Edits to a Minibinder Against a Wasp Acylphosphatase

The target is an acylphosphatase from the wasp family Braconidae. The starting design is a minibinder of 68 residues in three helices, and it has no well-defined seat on the target. Nothing here is measured in a lab: every structure and every outcome is computed.

Target sequence: MQNNIGLDFEVFGRVQGVFFRKYTQKKAEELFIKGWCMNTKEGSVVGRLEGDKQKIEEMKEWLRVTGSPQSSIVDVKFKNEQIIDKINYPNFAIKK

Starting binder: SLLEEVERRFKEEFAARLRAEGYTEAEAQRVVAVQFRYKRPDLRRAARQGGRAGAQRYIDEVVEALVY

Predicted complex (target, then binder):
Amino acid sequence: MQNNIGLDFEVFGRVQGVFFRKYTQKKAEELFIKGWCMNTKEGSVVGRLEGDKQKIEEMKEWLRVTGSPQSSIVDVKFKNEQIIDKINYPNFAIKK
Amino acid sequence: SLLEEVERRFKEEFAARLRAEGYTEAEAQRVVAVQFRYKRPDLRRAARQGGRAGAQRYIDEVVEALVY
Repeated sequence: MQNNIGLDFEVFGRVQGVFFRKYTQKKAEELFIKGWCMNTKEGSVVGRLEGDKQKIEEMKEWLRVTGSPQSSIVDVKFKNEQIIDKINYPNFAIKK
Repeated sequence: SLLEEVERRFKEEFAARLRAEGYTEAEAQRVVAVQFRYKRPDLRRAARQGGRAGAQRYIDEVVEALVY
């Protein structure tokens, strides 16, 4: 049984003006995760992740603990996590 | 003081970049408030190590990173 997972995230902290989205995209590509991320007008970074269950868990840990080199992550919220039948994005995109 | 000057400049340039991205003044100020709090220690360190020029280099890097 294939275990593709989809979920939404929001990362709080020192996460804008530190290339967070660029490094998030790079990490997602390394893990074959599709979706998107963007800066919010409240100072956080939000996005969507879709991929293999194990790779999604690695990505969640990276978003919780690592982030970009200059970031400092205060909190991460994950929402709407569920098994999905197919991946709904062709790549991992940075939205403006 | 130097520190007050560079902090004002950080906020001005950060907000200006956000407005160039289409943020309203109110939206830009909210993001600046959040991100300045987290970046103030680094900005002050850059100023102590390299003076006004050091702080400006840090500001330029932060503003560039808002694009990427």

Each trial edits the best binder so far, the incumbent, and is judged against it.

Trial 1. Could Y23F in a loop, with V62L and E64D in helix 3, cost the binder some of its predicted grip?

Result: Yes, the modelled grip loosens. The edits are conservative, removing a hydroxyl, enlarging a hydrophobic side chain and shortening an acidic one. Neither design sits reliably on the target, so contacts cannot explain the loss. The start remains the incumbent.

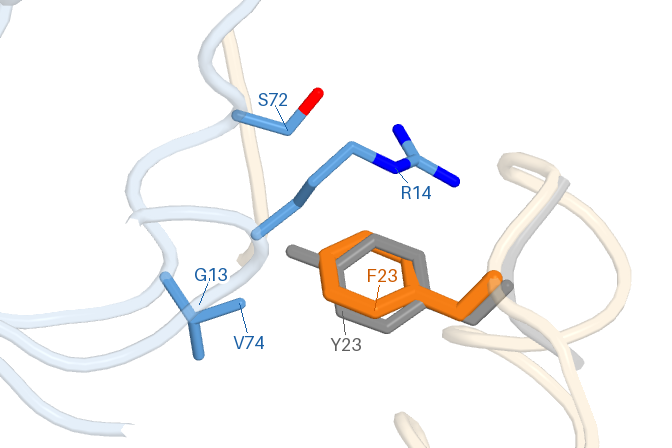
Y23F near target Gly13, Arg14, Ser72 and Val74, with the old binder laid onto the new pose, the old side chain gray, the new one orange and target residues blue. These views use one predicted model apiece and draw its polar contacts as dashes; the discussion ignores those that don't recur across predictions.

Trial 2. Rate V67G, near the end of helix 3: does it help, hurt or make no difference?

Result: It helps predicted binding, and the variant becomes the incumbent. The binder now takes a definite position, with its Gly67 just brushing target Arg21. Glycine has no side chain to pack, so the gain may come from clearing away an obstructing valine or letting the end of the helix bend.

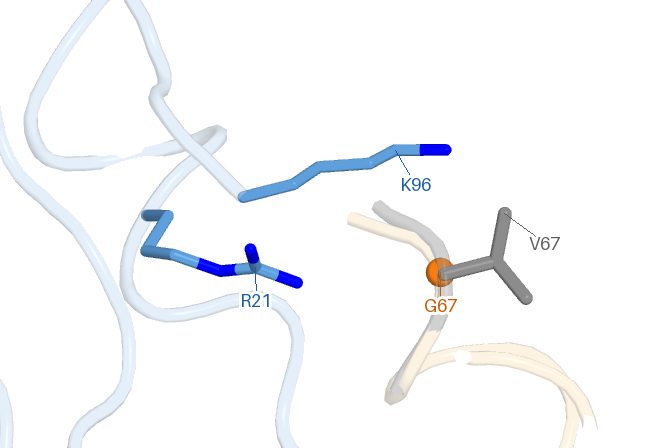
V67G with target Arg21 and Lys96.

Trial 3. Might a variant with A65M in helix 3 and Y68H at the chain's end be expected to bind more poorly?

Result: Yes, much poorer binding is expected. In the incumbent, Ala65 nestles against target Gly17, Val18 and Phe19, while Tyr68 rests on target Phe19 and Lys22 and shares a backbone hydrogen bond with the latter. The variant has no dependable placement. Methionine may overfill a snug space, or histidine may cover less surface, and the two effects cannot be separated.

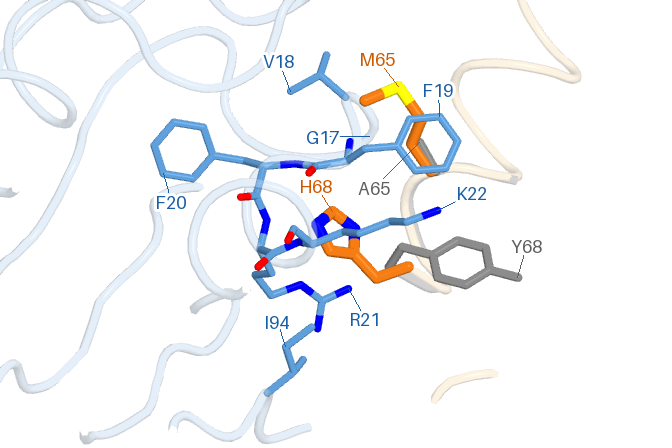
A65M and Y68H overlaid beside target Gly17, Val18, Phe19 and Lys22.

Trial 4. Could F14I, V31A and A65V, one in each helix, weaken the modelled grip?

Result: Yes, the predicted grip loosens sharply, and the pose becomes uncertain. Binder Phe14 has no steady contact to lose, but Val31 lies against target Lys41 and Gly43, where alanine would fill less space. Branched valine at position 65 may crowd the target loop around Val18. Any of the three could contribute.

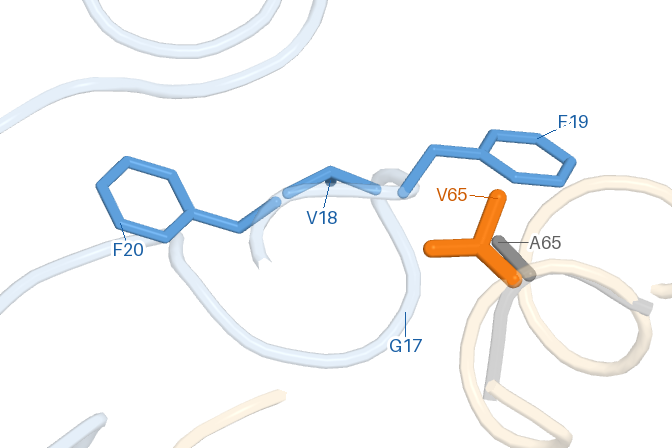
A65V overlaid beside target Gly17, Val18, Phe19 and Phe20.

Trial 5. How would you rate R30V in helix 2: helpful, harmful or neutral?

Result: Very harmful to predicted binding. Binder Arg30 only grazes target Lys41, yet with valine the binder no longer settles in place. So light a contact does not account for the loss. Perhaps arginine's charge complements nearby target Glu42, or valine, a poorer helix former, disturbs helix 2.

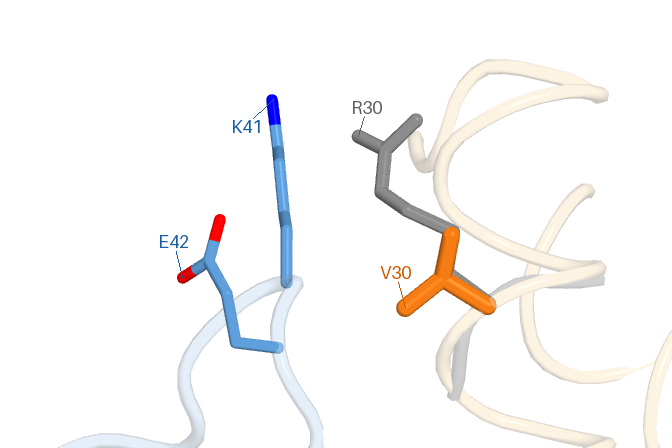
R30V overlaid beside target Lys41 and Glu42.

Trial 6. Should we expect poorer binding from R30W in helix 2 together with V62N and G67E in helix 3?

Result: Yes, far poorer binding is predicted, with no clear pose. In the incumbent, these positions lightly touch target Lys41, Gly17 and Arg21, respectively. The variant removes the arginine again and puts a side chain back where glycine helped. Both are plausible causes, though neither is isolated.

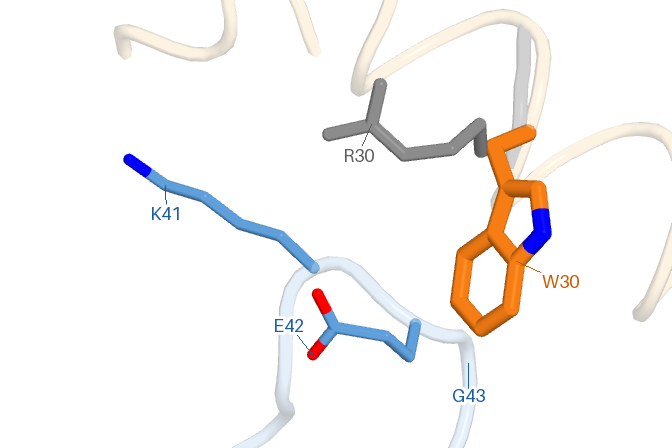
R30W overlaid beside target Lys41, Glu42 and Gly43.

Trial 7. Could E27R and Y38M in helix 2, with V62F in helix 3, cost the binder some predicted grip?

Result: Yes, the computed grip loosens greatly, and the binder loses its seat. Its Glu27 forms a salt bridge with target Lys41, which arginine would tend to repel. Its Tyr38 lays a broad ring against target Gly13, Arg14 and Val74, a shape methionine cannot copy. Phenylalanine meanwhile adds bulk near target Gly17, leaving three suspects.

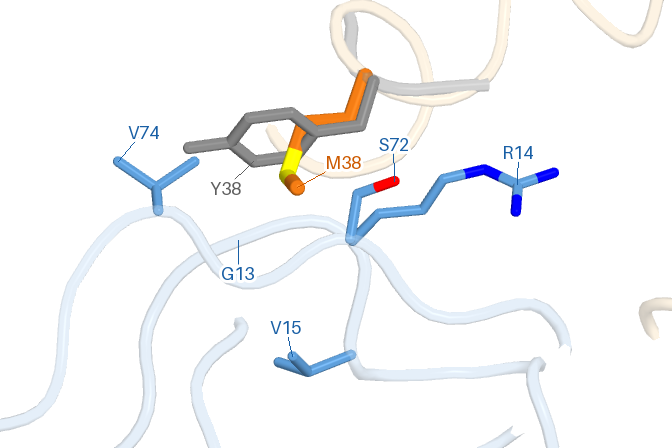
Y38M overlaid beside target Gly13, Arg14, Val15 and Val74.

Trial 8. Rate V62F paired with Y68D at the binder's tip: helps, hurts or neutral?

Result: It hurts predicted binding badly, leaving no reliable pose. Aspartate might seem a good partner for target Lys22, but it gives up the ring that lies against that lysine and target Phe19. Phenylalanine at position 62 appears again, so it may share the responsibility.

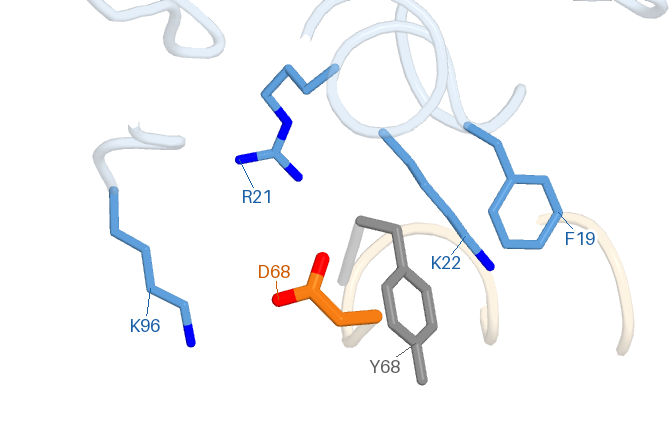
Y68D overlaid beside target Phe19, Arg21, Lys22 and Lys96.

Trial 9. Might the L66I variant, altered only in helix 3, be expected to bind more poorly?

Result: Yes, poorer binding is expected. Binder Leu66 leans on target Gln16 and Gly17, and its backbone hydrogen-bonds to target Arg21. With isoleucine, the placement becomes doubtful. The two side chains are the same size, so branching closer to the backbone may fit less well in this incumbent.

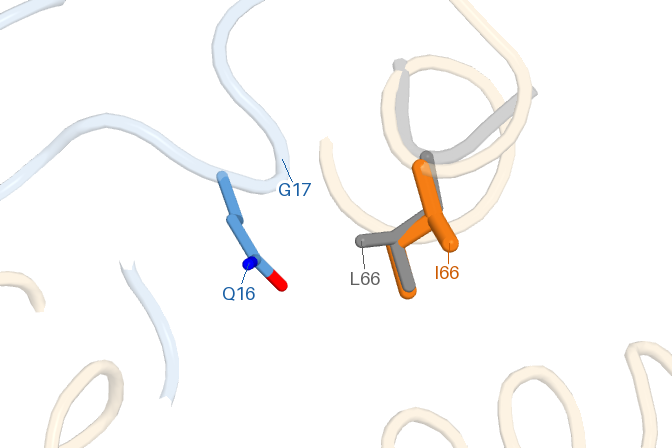
L66I with target Gln16 and Gly17.

Trial 10. Could L66F, at the same position, loosen the predicted grip?

Result: Yes, the modelled grip loosens a great deal, and no firm pose remains. Phenylalanine is hydrophobic too, but its rigid ring may be too large beside target Gln16 and Gly17. Shape seems to matter here as well as oiliness.

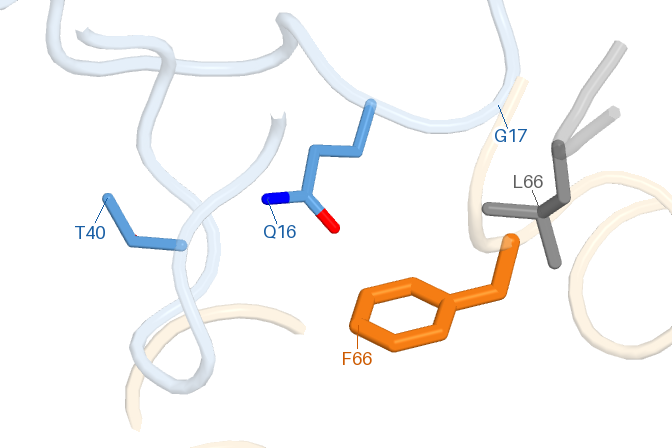
L66F with target Gln16, Gly17 and Thr40.

Trial 11. Do R30F and Y38N in helix 2, with A65G in helix 3, help, hurt or change nothing?

Result: They hurt predicted binding severely, and the binder's position is unresolved. The edits remove a charge near target Lys41, the ring against target Arg14 and Val74, and the methyl group facing the target loop at Val18. Glycine can also destabilize a helix. The share of each edit is unknown.

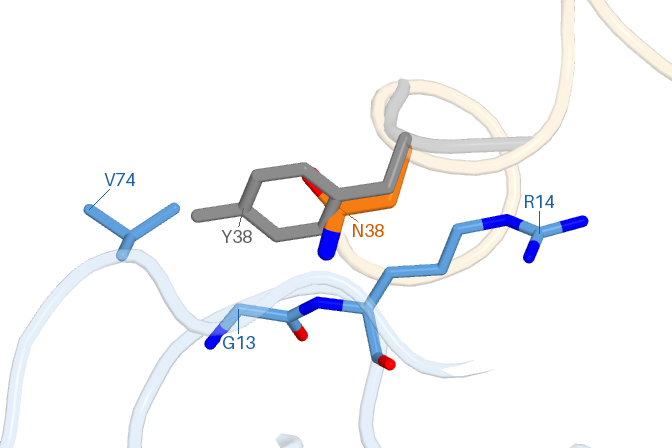
Y38N overlaid beside target Gly13, Arg14 and Val74.

Trial 12. Would you expect poorer binding from Y23K and Y68F, both outside the helices?

Result: Yes, binding is predicted to be much poorer, without a settled pose. Binder Tyr23 rests against target Lys41, so lysine there would bring like charges together. Y68F keeps the ring and removes only a hydroxyl. It looks the milder edit, but this pairing cannot show that it is harmless.

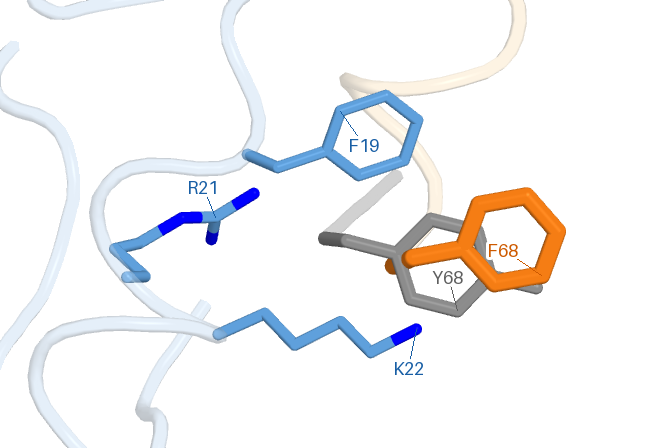
Y68F overlaid beside target Phe19, Arg21 and Lys22.

Trial 13. The incumbent still carries only V67G. Could K39H in helix 2, together with L66I, cost it some predicted grip?

Result: No, the modelled grip tightens greatly, and both edits are carried forward. Like the lysine before it, binder His39 lies against target Arg14 and hydrogen-bonds to the backbone of target Gln16, but it no longer touches target Gly17. Binder Ile66 keeps the backbone bond to target Arg21 while giving up leucine's packing. Elsewhere, binder Phe14 and Val62 now press on target Gln16 and Gly17, respectively, and binder Tyr58 loses a hydrogen bond to target Arg14.

Since L66I alone hurts, K39H makes the difference, although we cannot tell whether it needs isoleucine alongside it. The shorter histidine may let the helices close more neatly around the target loop.

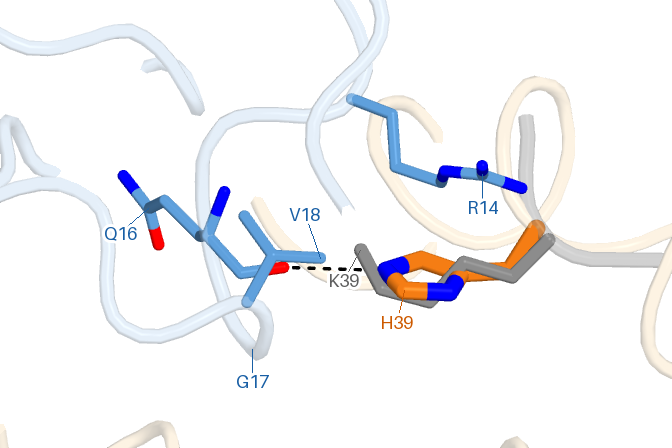
K39H with target Arg14, Gln16, Gly17 and Val18.

Trial 14. Rate V34R in helix 2 with V62Y in helix 3: helpful, harmful or neutral?

Result: Very harmful to computed binding, and the pose is no longer clear. Binder Val34 sits against target Gly43, and binder Val62 against target Gly17. Packing on glycine means approaching the backbone itself, which probably leaves little room for a large replacement. Either edit could be responsible.

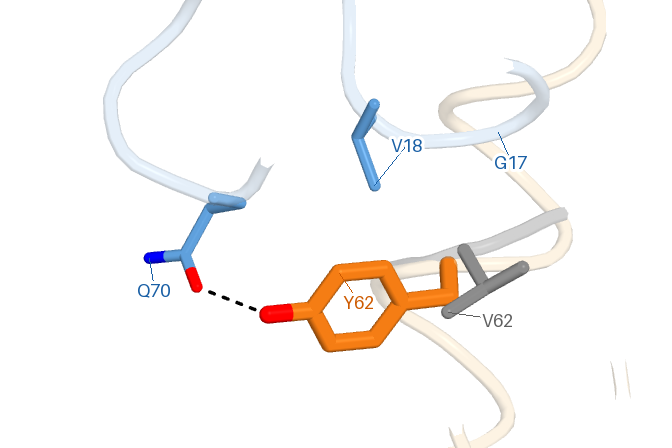
V62Y with target Gly17, Val18 and Gln70.

Trial 15. Might Q35G, in helix 2, be expected to weaken binding?

Result: Yes, far weaker binding is expected. Binder Gln35 hydrogen-bonds to the backbone of target Gly13, Val15, Gln16 and Gly43, and packs against that Gln16. Its amide can both donate and accept hydrogen bonds, which suits exposed backbone. Glycine makes no lasting contact, and the packing by binder Phe14 and Val62 also disappears, suggesting that the glutamine anchors the surrounding interface.

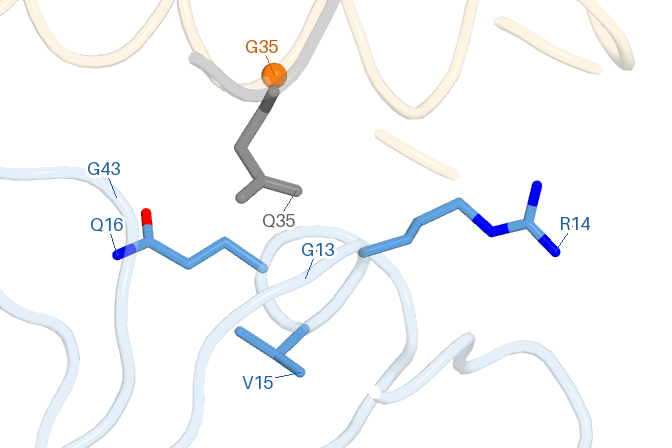
Q35G with target Gly13, Arg14, Val15, Gln16 and Gly43.

Trial 16. Could E7D in helix 1, with R37E and R45E in helix 2, take away some predicted grip?

Result: No, the computed grip tightens, and all three edits join the incumbent. None of these positions touches the target steadily, before or after, so contacts offer no explanation. Two charge reversals make the binder more negative, which may suit a site rich in lysine and arginine, but no single edit can be credited.

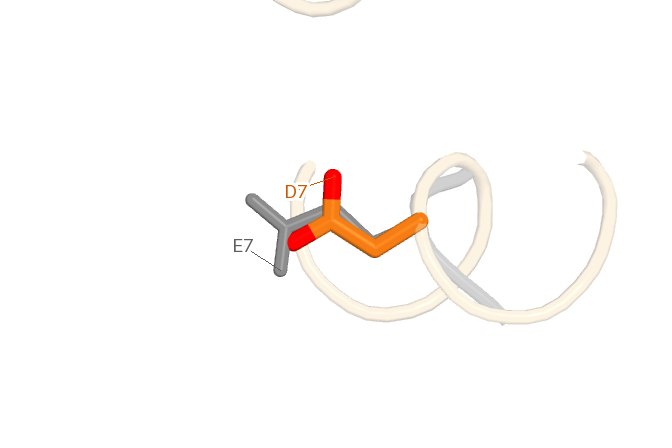
E7D, with no target residue close enough to draw.

Trial 17. Might the H39M variant, changed in helix 2, be expected to bind more poorly?

Result: Yes, much poorer binding is predicted, and the incumbent stays. Methionine packs against target Arg14 and Gly17, but the hydrogen bond from position 39 to the backbone of target Gln16 is gone. Binder Gln35 loses its own bond to that backbone, and binder Phe14 and Val62 lose their packing. New hydrogen bonds from binder Tyr58 to target Arg14 and from the binder's Gly67 backbone to target Arg21 do not compensate. Lysine bonds but is long, and methionine is flexible and nonpolar, so histidine's advantage may lie in being both compact and polar.

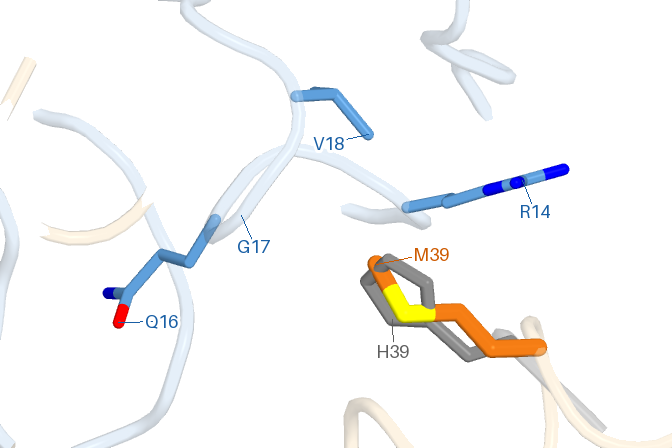
H39M with target Arg14, Gln16, Gly17 and Val18.

The best design is therefore the one from trial 16, carrying E7D, R37E, K39H, R45E, L66I and V67G. It has a well-defined modelled interface and is predicted to bind far better than the start.

Final binder: SLLEEVDRRFKEEFAARLRAEGYTEAEAQRVVAVQFEYHRPDLREAARQGGRAGAQRYIDEVVEAIGY

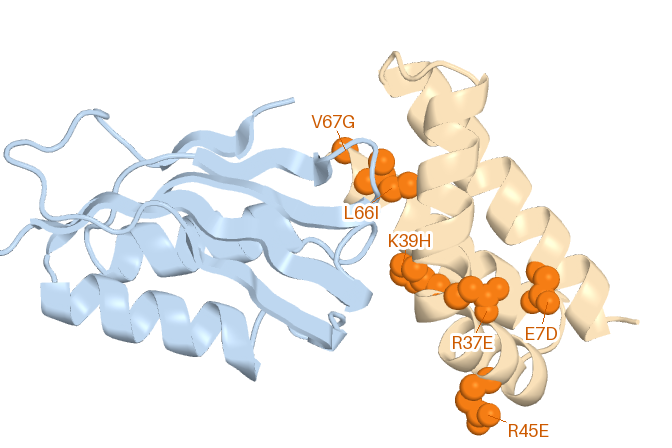
The whole final complex, with the target pale blue, the binder pale orange and the side chains that differ from the start as orange spheres.

What, then, does this target want from a binder? The predictions favor polar side chains that reach the backbone of its Gly13 to Gln16 stretch: glutamine at binder position 35 and histidine at 39. Around them, the favored design packs Phe14 on target Gln16, Tyr38 on target Arg14 and Val74, and Tyr68 on target Phe19. It keeps small side chains, Val62 and Ala65, against target Gly17, and glycine at 67. Isoleucine at 66 is favored only in company with His39. The case for Tyr38, Val62, Ala65 and Tyr68 is less certain, since they change only in combined edits.

The predictions also favor complementary charges. In the final model, binder Glu21, Glu27, Arg30 and Asp42 form salt bridges with target Lys96, Lys41, Glu42 and Arg14, respectively, and a more acidic surface outside the interface may help. They argue against stripping the hydrogen-bonding groups from positions 35 and 39, replacing Arg30, or putting phenylalanine at 66. More tentatively, they disfavor bulk opposite the target's glycines and new positive charge beside its Lys41.